How does a small protein grip a surface made largely of loops, where aromatic rings and exposed backbone lie among lysines, arginines and aspartates? It has to cover the greasy patches while finding partners for the polar groups it buries. That was the problem posed by this site on RlpA, an endolytic peptidoglycan transglycosylase from Burkholderiales.

The target sequence, which may be one domain of the protein, was: MKRLRAFVCMILSCCLSTVYPASASDPHAKAKSTHERGIDRSGKPRKGEASYYGHKFYKKKMADGTRMNPQSDSAASKTLPLGTKARVTNLENGNSEVVQIRDRGPYVKDRIVDVSPQTADKLGIKKEGTAPVEVKPIEVPQPDGTVKPGTASR

The starting design was an 89-residue minibinder: MELLMEVEKNGVTIRKKRDDDGNLIIELQKNKAAVTFEFENGKAEGRGHGNVTKEILYEFKKVLNELSEEERKKVKEILDEFIKELENQ

All structures here were computed, so every effect on binding should be read as a prediction rather than a measurement.

At the start, the binder's fifth strand and the following loop made backbone hydrogen bonds to the target's Tyr52, Gly54 and Phe57. Other strands covered the target's Tyr107 and Val108, and the helices lay near its Phe57. Each variant was compared with the parent, meaning the best design up to that point. Mutations always refer to the binder.

The first variant combined M1R, E38V, R47E and G50M, and ranked far worse in the prediction. No reliable complex emerged, leaving only the old contacts as clues. Met1 and Glu38 had rested against the target's Tyr107, Glu38 had paired with its Lys60, and Gly50 had bonded to its Tyr52 backbone. Arg47 had formed a salt bridge with the target's Asp103, which a glutamate would probably repel, though no single mutation could be blamed.

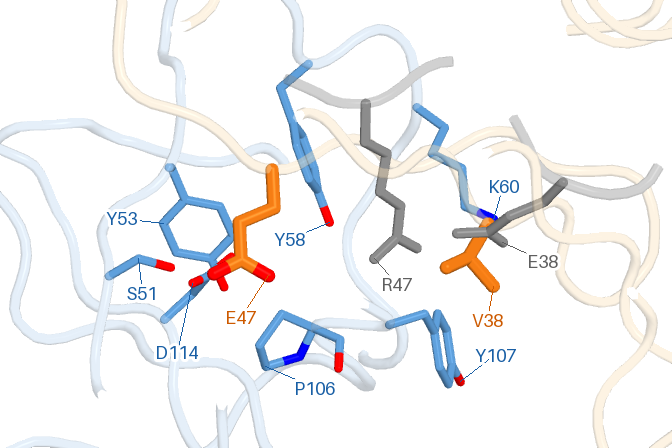
R47E and E38V laid onto the parent's pose near the target's Lys60 and Tyr107, with old side chains gray, new ones orange and target residues blue. Here and below, any dashes link polar atoms that lie close in one sampled model; a bond that most other predictions lack is treated as absent in the text.

I56T was predicted to be neutral. Neither isoleucine nor threonine at this position in the first helix kept any lasting contact with the target, so the interface presumably had little stake in the swap. The starting design remained the parent.

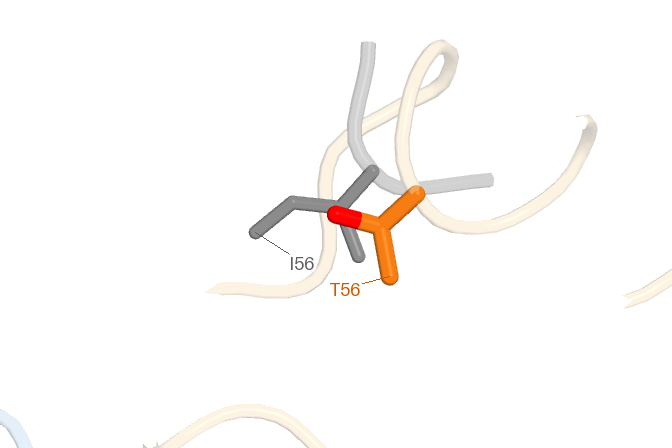
I56T, with no target residue close enough to be drawn.

With L4I, K17Y, A44E and N51A together, the binder was less likely to bind, by the model, and its position on the target became uncertain. Lys17 had donated a hydrogen bond to the backbone of the target's Tyr107, and Asn51 had grazed its Tyr52. Leu4 and Ala44 had no regular partners on the target, but changing them might have disturbed the binder's own sheet.

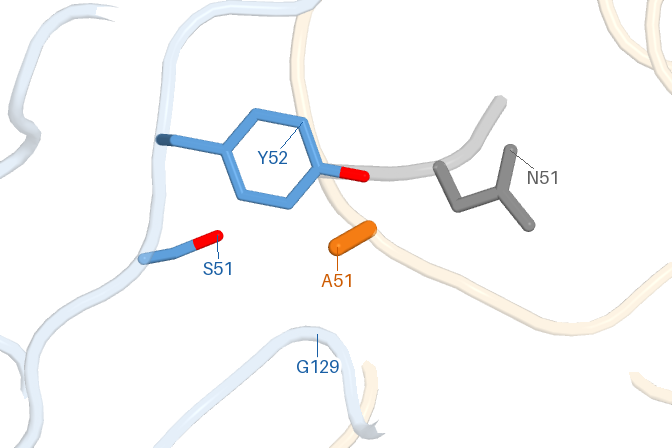
N51A beside the target's Ser51, Tyr52 and Gly129.

G50N alone came out behind in the prediction, again without a well-defined complex. Gly50 had sat in the loop after the fifth strand, bonded backbone to backbone with the target's Tyr52. Glycine allows close approaches and backbone angles that are difficult for other residues, and this loop may have depended on that freedom.

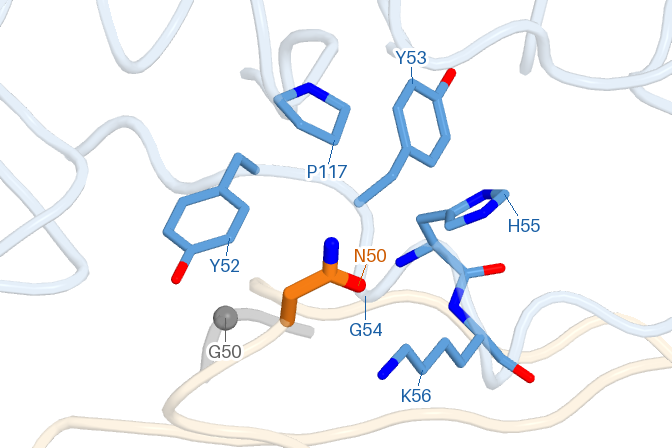
G50N laid onto the parent's pose near the target's Tyr52, Tyr53 and Gly54.

E85R, in the second helix, was predicted to be beneficial. Glu85 had formed a salt bridge with the target's Lys59, whereas arginine hydrogen-bonded to the backbone of its Lys56. Elsewhere, the target's Lys60 lost both its pairing with Glu38 and its unfavorable closeness to Arg47, although Arg47 now lay near the target's Lys59. A backbone carbonyl may have been a steadier anchor than a flexible lysine tip. This variant became the parent.

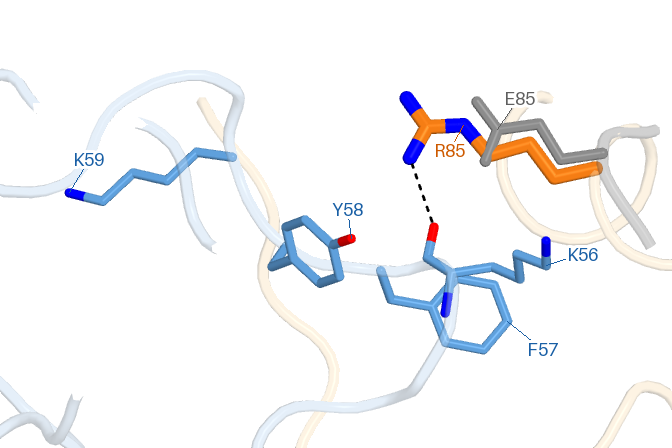
E85R beside the target's Lys56, Phe57, Tyr58 and Lys59.

The charge reversal K32E was predicted to be severely damaging, and the model could no longer place the binder with confidence. From its loop, Lys32 had made a backbone hydrogen bond to the target's Arg111 and leaned on its Thr130. Glutamate has the same backbone, which pointed to the side chain: perhaps it was too short, or was repelled by the target's nearby Glu128.

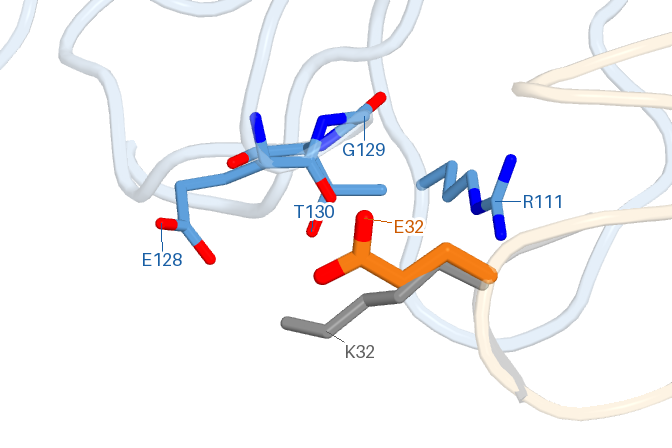
K32E laid onto the parent's pose near the target's Arg111, Glu128 and Thr130.

A variant carrying E45K, R47I, G50S and L86A fell far behind in the prediction, with no dependable binding geometry. Isoleucine could not reproduce the bonds from Arg47 to the target's Asp103 and Arg104 backbone. Position 45 turned positive near the target's Lys59, alanine shortened a side chain that had touched its Phe57, and Gly50 was again replaced. Any of these could have contributed.

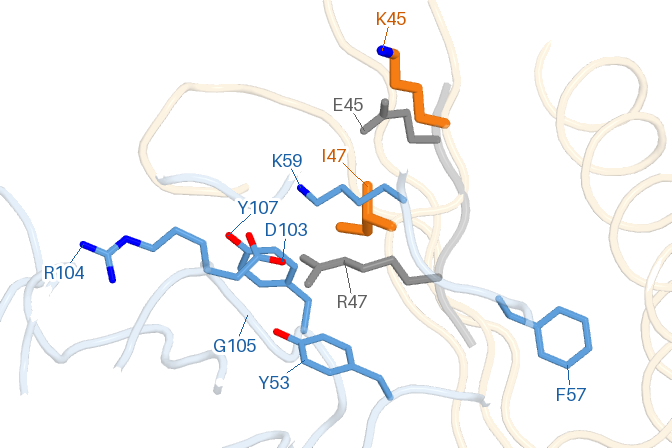
R47I and E45K laid onto the parent's pose near the target's Lys59, Asp103 and Arg104.

G46F made binding much less likely, by the model, and left the arrangement of the complex unresolved. Gly46, on the fifth strand, had only brushed the target's Phe57. An added ring might seem a natural partner for that phenylalanine, but the result suggested that there was no room for one, whether against the target or within the binder.

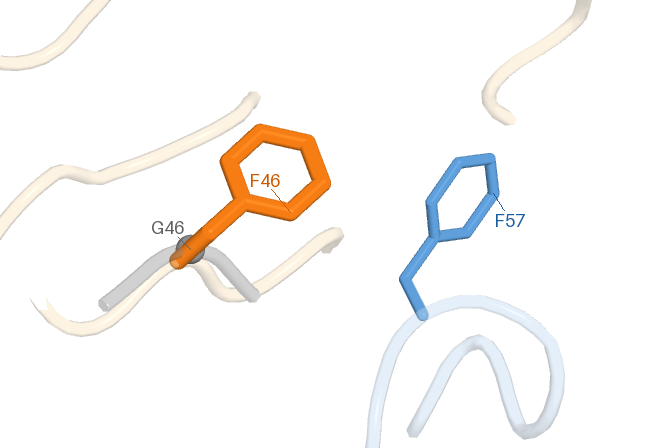
G46F beside the target's Phe57.

E27R was predicted to be strongly deleterious and gave no trustworthy complex. Glu27, on the third strand, had lain against the target's Val108. Arginine would bring extra length and a positive charge close to the target's Lys109 and Arg111, a plausible source of both crowding and repulsion.

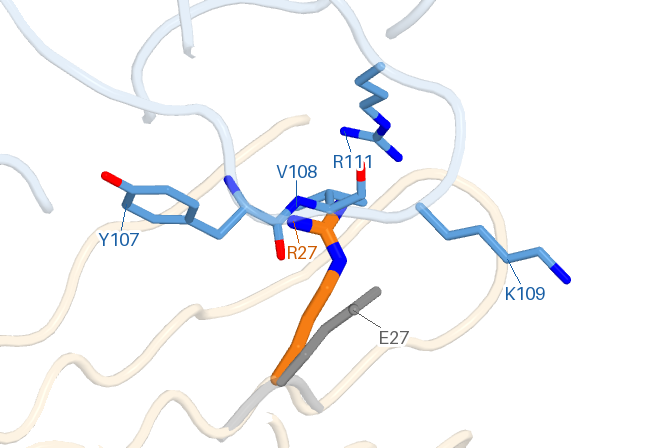
E27R laid onto the parent's pose near the target's Val108, Lys109 and Arg111.

The combination of R15V, E27A, F82I and Q89E also ranked far worse in the prediction, with its docking in doubt. Valine removed a positive charge near the target's Lys109, but also the long side chain that had rested there. Glu27 had covered the target's Val108, Phe82 had met its Phe57, and Gln89 had skimmed its Lys56. Lost surface contact may have outweighed any relief from repulsion.

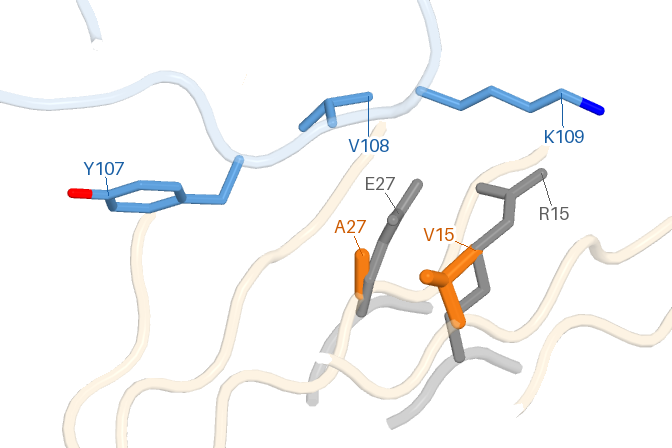
E27A and R15V beside the target's Tyr107, Val108 and Lys109.

E27D came out behind in the prediction. Aspartate kept the charge but was one methylene shorter, and firm contact with the target's Val108 dwindled to a light touch on Tyr107 and Val108. Arg47 gained contact with the target's Tyr58, and Arg15 no longer crowded its Lys109, yet these shifts did not compensate. Reach, as well as charge, appeared to matter at position 27.

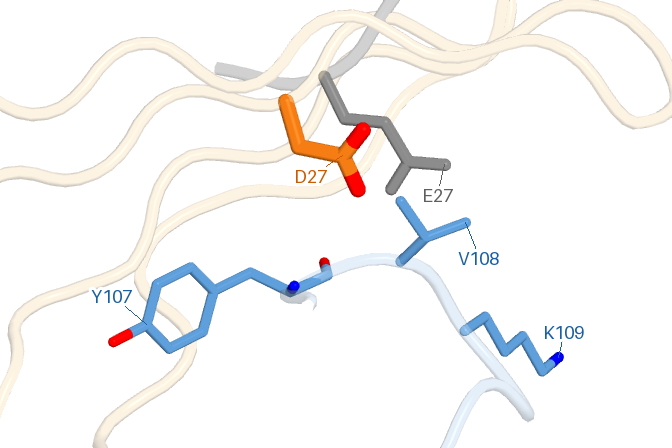
E27D beside the target's Tyr107, Val108 and Lys109.

Together, E27W, F82W, R85S and L86F were predicted to be highly damaging, and no settled complex was found. Larger rings replaced the side chains that had touched the target's Val108 and Phe57, while serine was probably too short for the bond Arg85 had made to its Lys56 backbone. Overcrowding was one possible explanation, but the effects could not be separated.

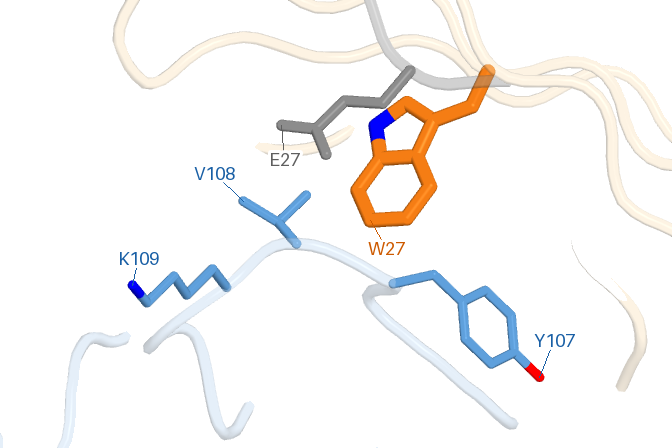
E27W beside the target's Tyr107, Val108 and Lys109.

With E45Y, R47K, G48E and V52I, the design was far less likely to bind, by the model, and lacked a clear placement. Gly48 had bonded to the backbone of the target's Gly54 and Phe57, where a side chain might intrude. Lysine kept the charge of Arg47 but lacked the branched tip suited to holding the target's Asp103 and Arg104 backbone at once. Positions 45 and 52 also grew, near the target's Lys59 and Phe57 respectively.

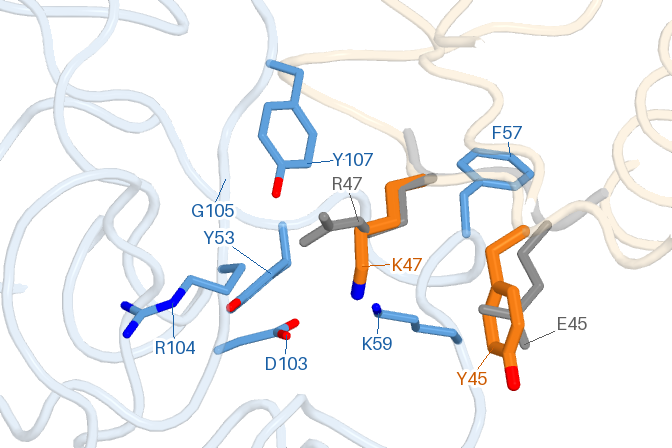
R47K and E45Y laid onto the parent's pose near the target's Lys59, Asp103 and Arg104.

D19R came out far ahead in the prediction. Asp19, on the second strand, had made no sustained contact with the target. Arginine reached the target's Tyr107, lying against it and forming a hydrogen bond, as suits a long side chain with a flat, polar tip. Arg47 also gained contact with the target's Tyr53 and a salt bridge to its Asp114, hinting that the whole binder sat more snugly. This became the parent, with E85R retained.

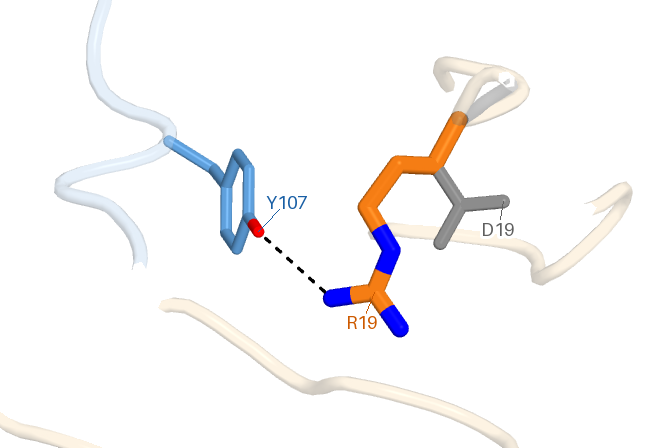
D19R beside the target's Tyr107.

The set E8K, K17H, N51P and F82M was predicted to be advantageous. Position 8 stayed clear of the target, His17 gave up lysine's hydrogen bond to the target's Tyr107 backbone, and Met82 lost the contact with its Phe57. Pro51 traded a backbone bond to the target's Tyr52 for contact with its Gly129.

Nearby, new hydrogen bonds joined the binder's Glu27 to the target's Lys109 backbone, Lys32 to Thr130, and Gly50 to Ser51. Arg15 escaped repulsion from the target's Lys109, while Glu38 lost a salt bridge to its Lys59 and Arg47 left its Tyr53. Proline may have stiffened the loop helpfully, but no mutation was tested alone. All four were carried forward.

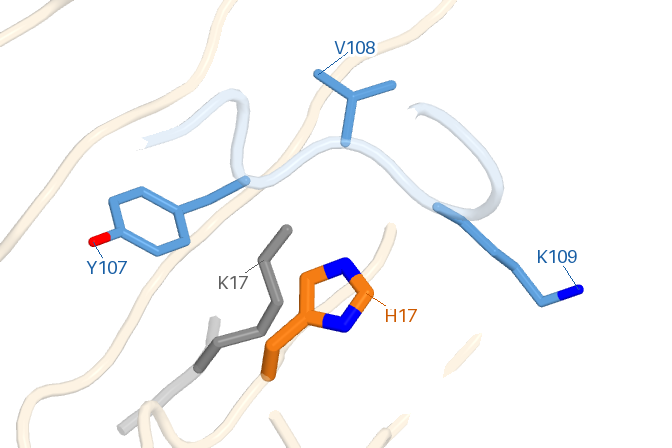
K17H beside the target's Tyr107, Val108 and Lys109.

T36M ranked much worse in the prediction, and the modeled complex became unreliable. Thr36, on the fourth strand, had made only glancing contact with the target's Tyr107 and Val108. The longer methionine may have overfilled that space, or the sheet may have missed threonine's preference for strands.

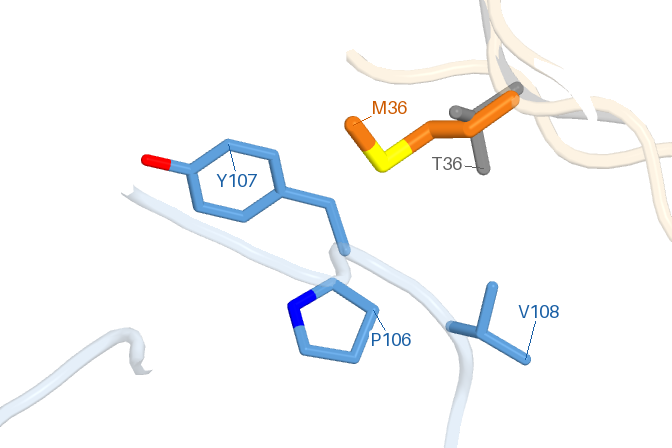
T36M laid onto the parent's pose near the target's Pro106, Tyr107 and Val108.

K84E was predicted to be tolerated, with essentially no change. This position in the second helix did not engage the target with either charge, unlike its neighbor Arg85 when that was introduced. The parent was kept.

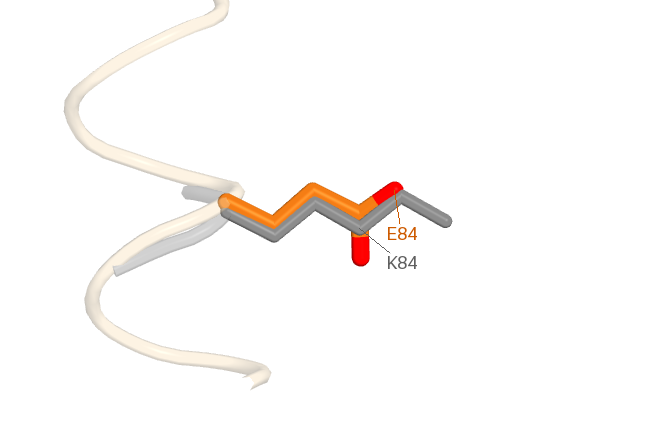
K84E, with no target residue close enough to be drawn.

The best design overall therefore carried E8K, K17H, D19R, N51P, F82M and E85R. It ranked far better than the start in the prediction, with a confidently modeled interface.

Its sequence was: MELLMEVKKNGVTIRKHRRDDGNLIIELQKNKAAVTFEFENGKAEGRGHGPVTKEILYEFKKVLNELSEEERKKVKEILDEMIKRLENQ

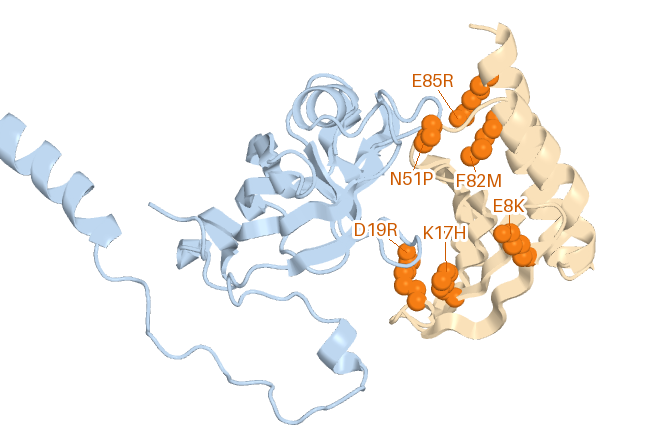
The final complex, with the target pale blue, the binder pale orange and side chains that differ from the start shown as orange spheres.

The predictions favored a binder that closely covered the target's Tyr107 and Val108. The binder's Met1, Ile25, Glu38 and especially Arg19 met the tyrosine, while Glu27, Ala34 and His49 met the valine. Position 27 seemed to need glutamate's length and charge, and position 32 favored lysine over glutamate beside the target's Thr130. Arg47 supplied a positive, hydrogen-bonding tip for the target's Asp103 and Arg104 backbone, although it was never changed alone, and His49 bonded to the target's Asp114.

The glycines at binder positions 48 and 50 made backbone bonds to the target's Gly54 and Tyr52, with Pro51 resting on its Gly129. Arginine was preferred to glutamate at 85, though its bond to the target's Lys56 did not persist in the final model, nor did the early contacts with Phe57. Binder positions 56 and 84 accepted the changes tried. The predictions argued against reversing the charge at 27 or 32, shortening Glu27, replacing Gly50, and adding bulk at 36 or 46, where a light contact did not appear to mean spare room.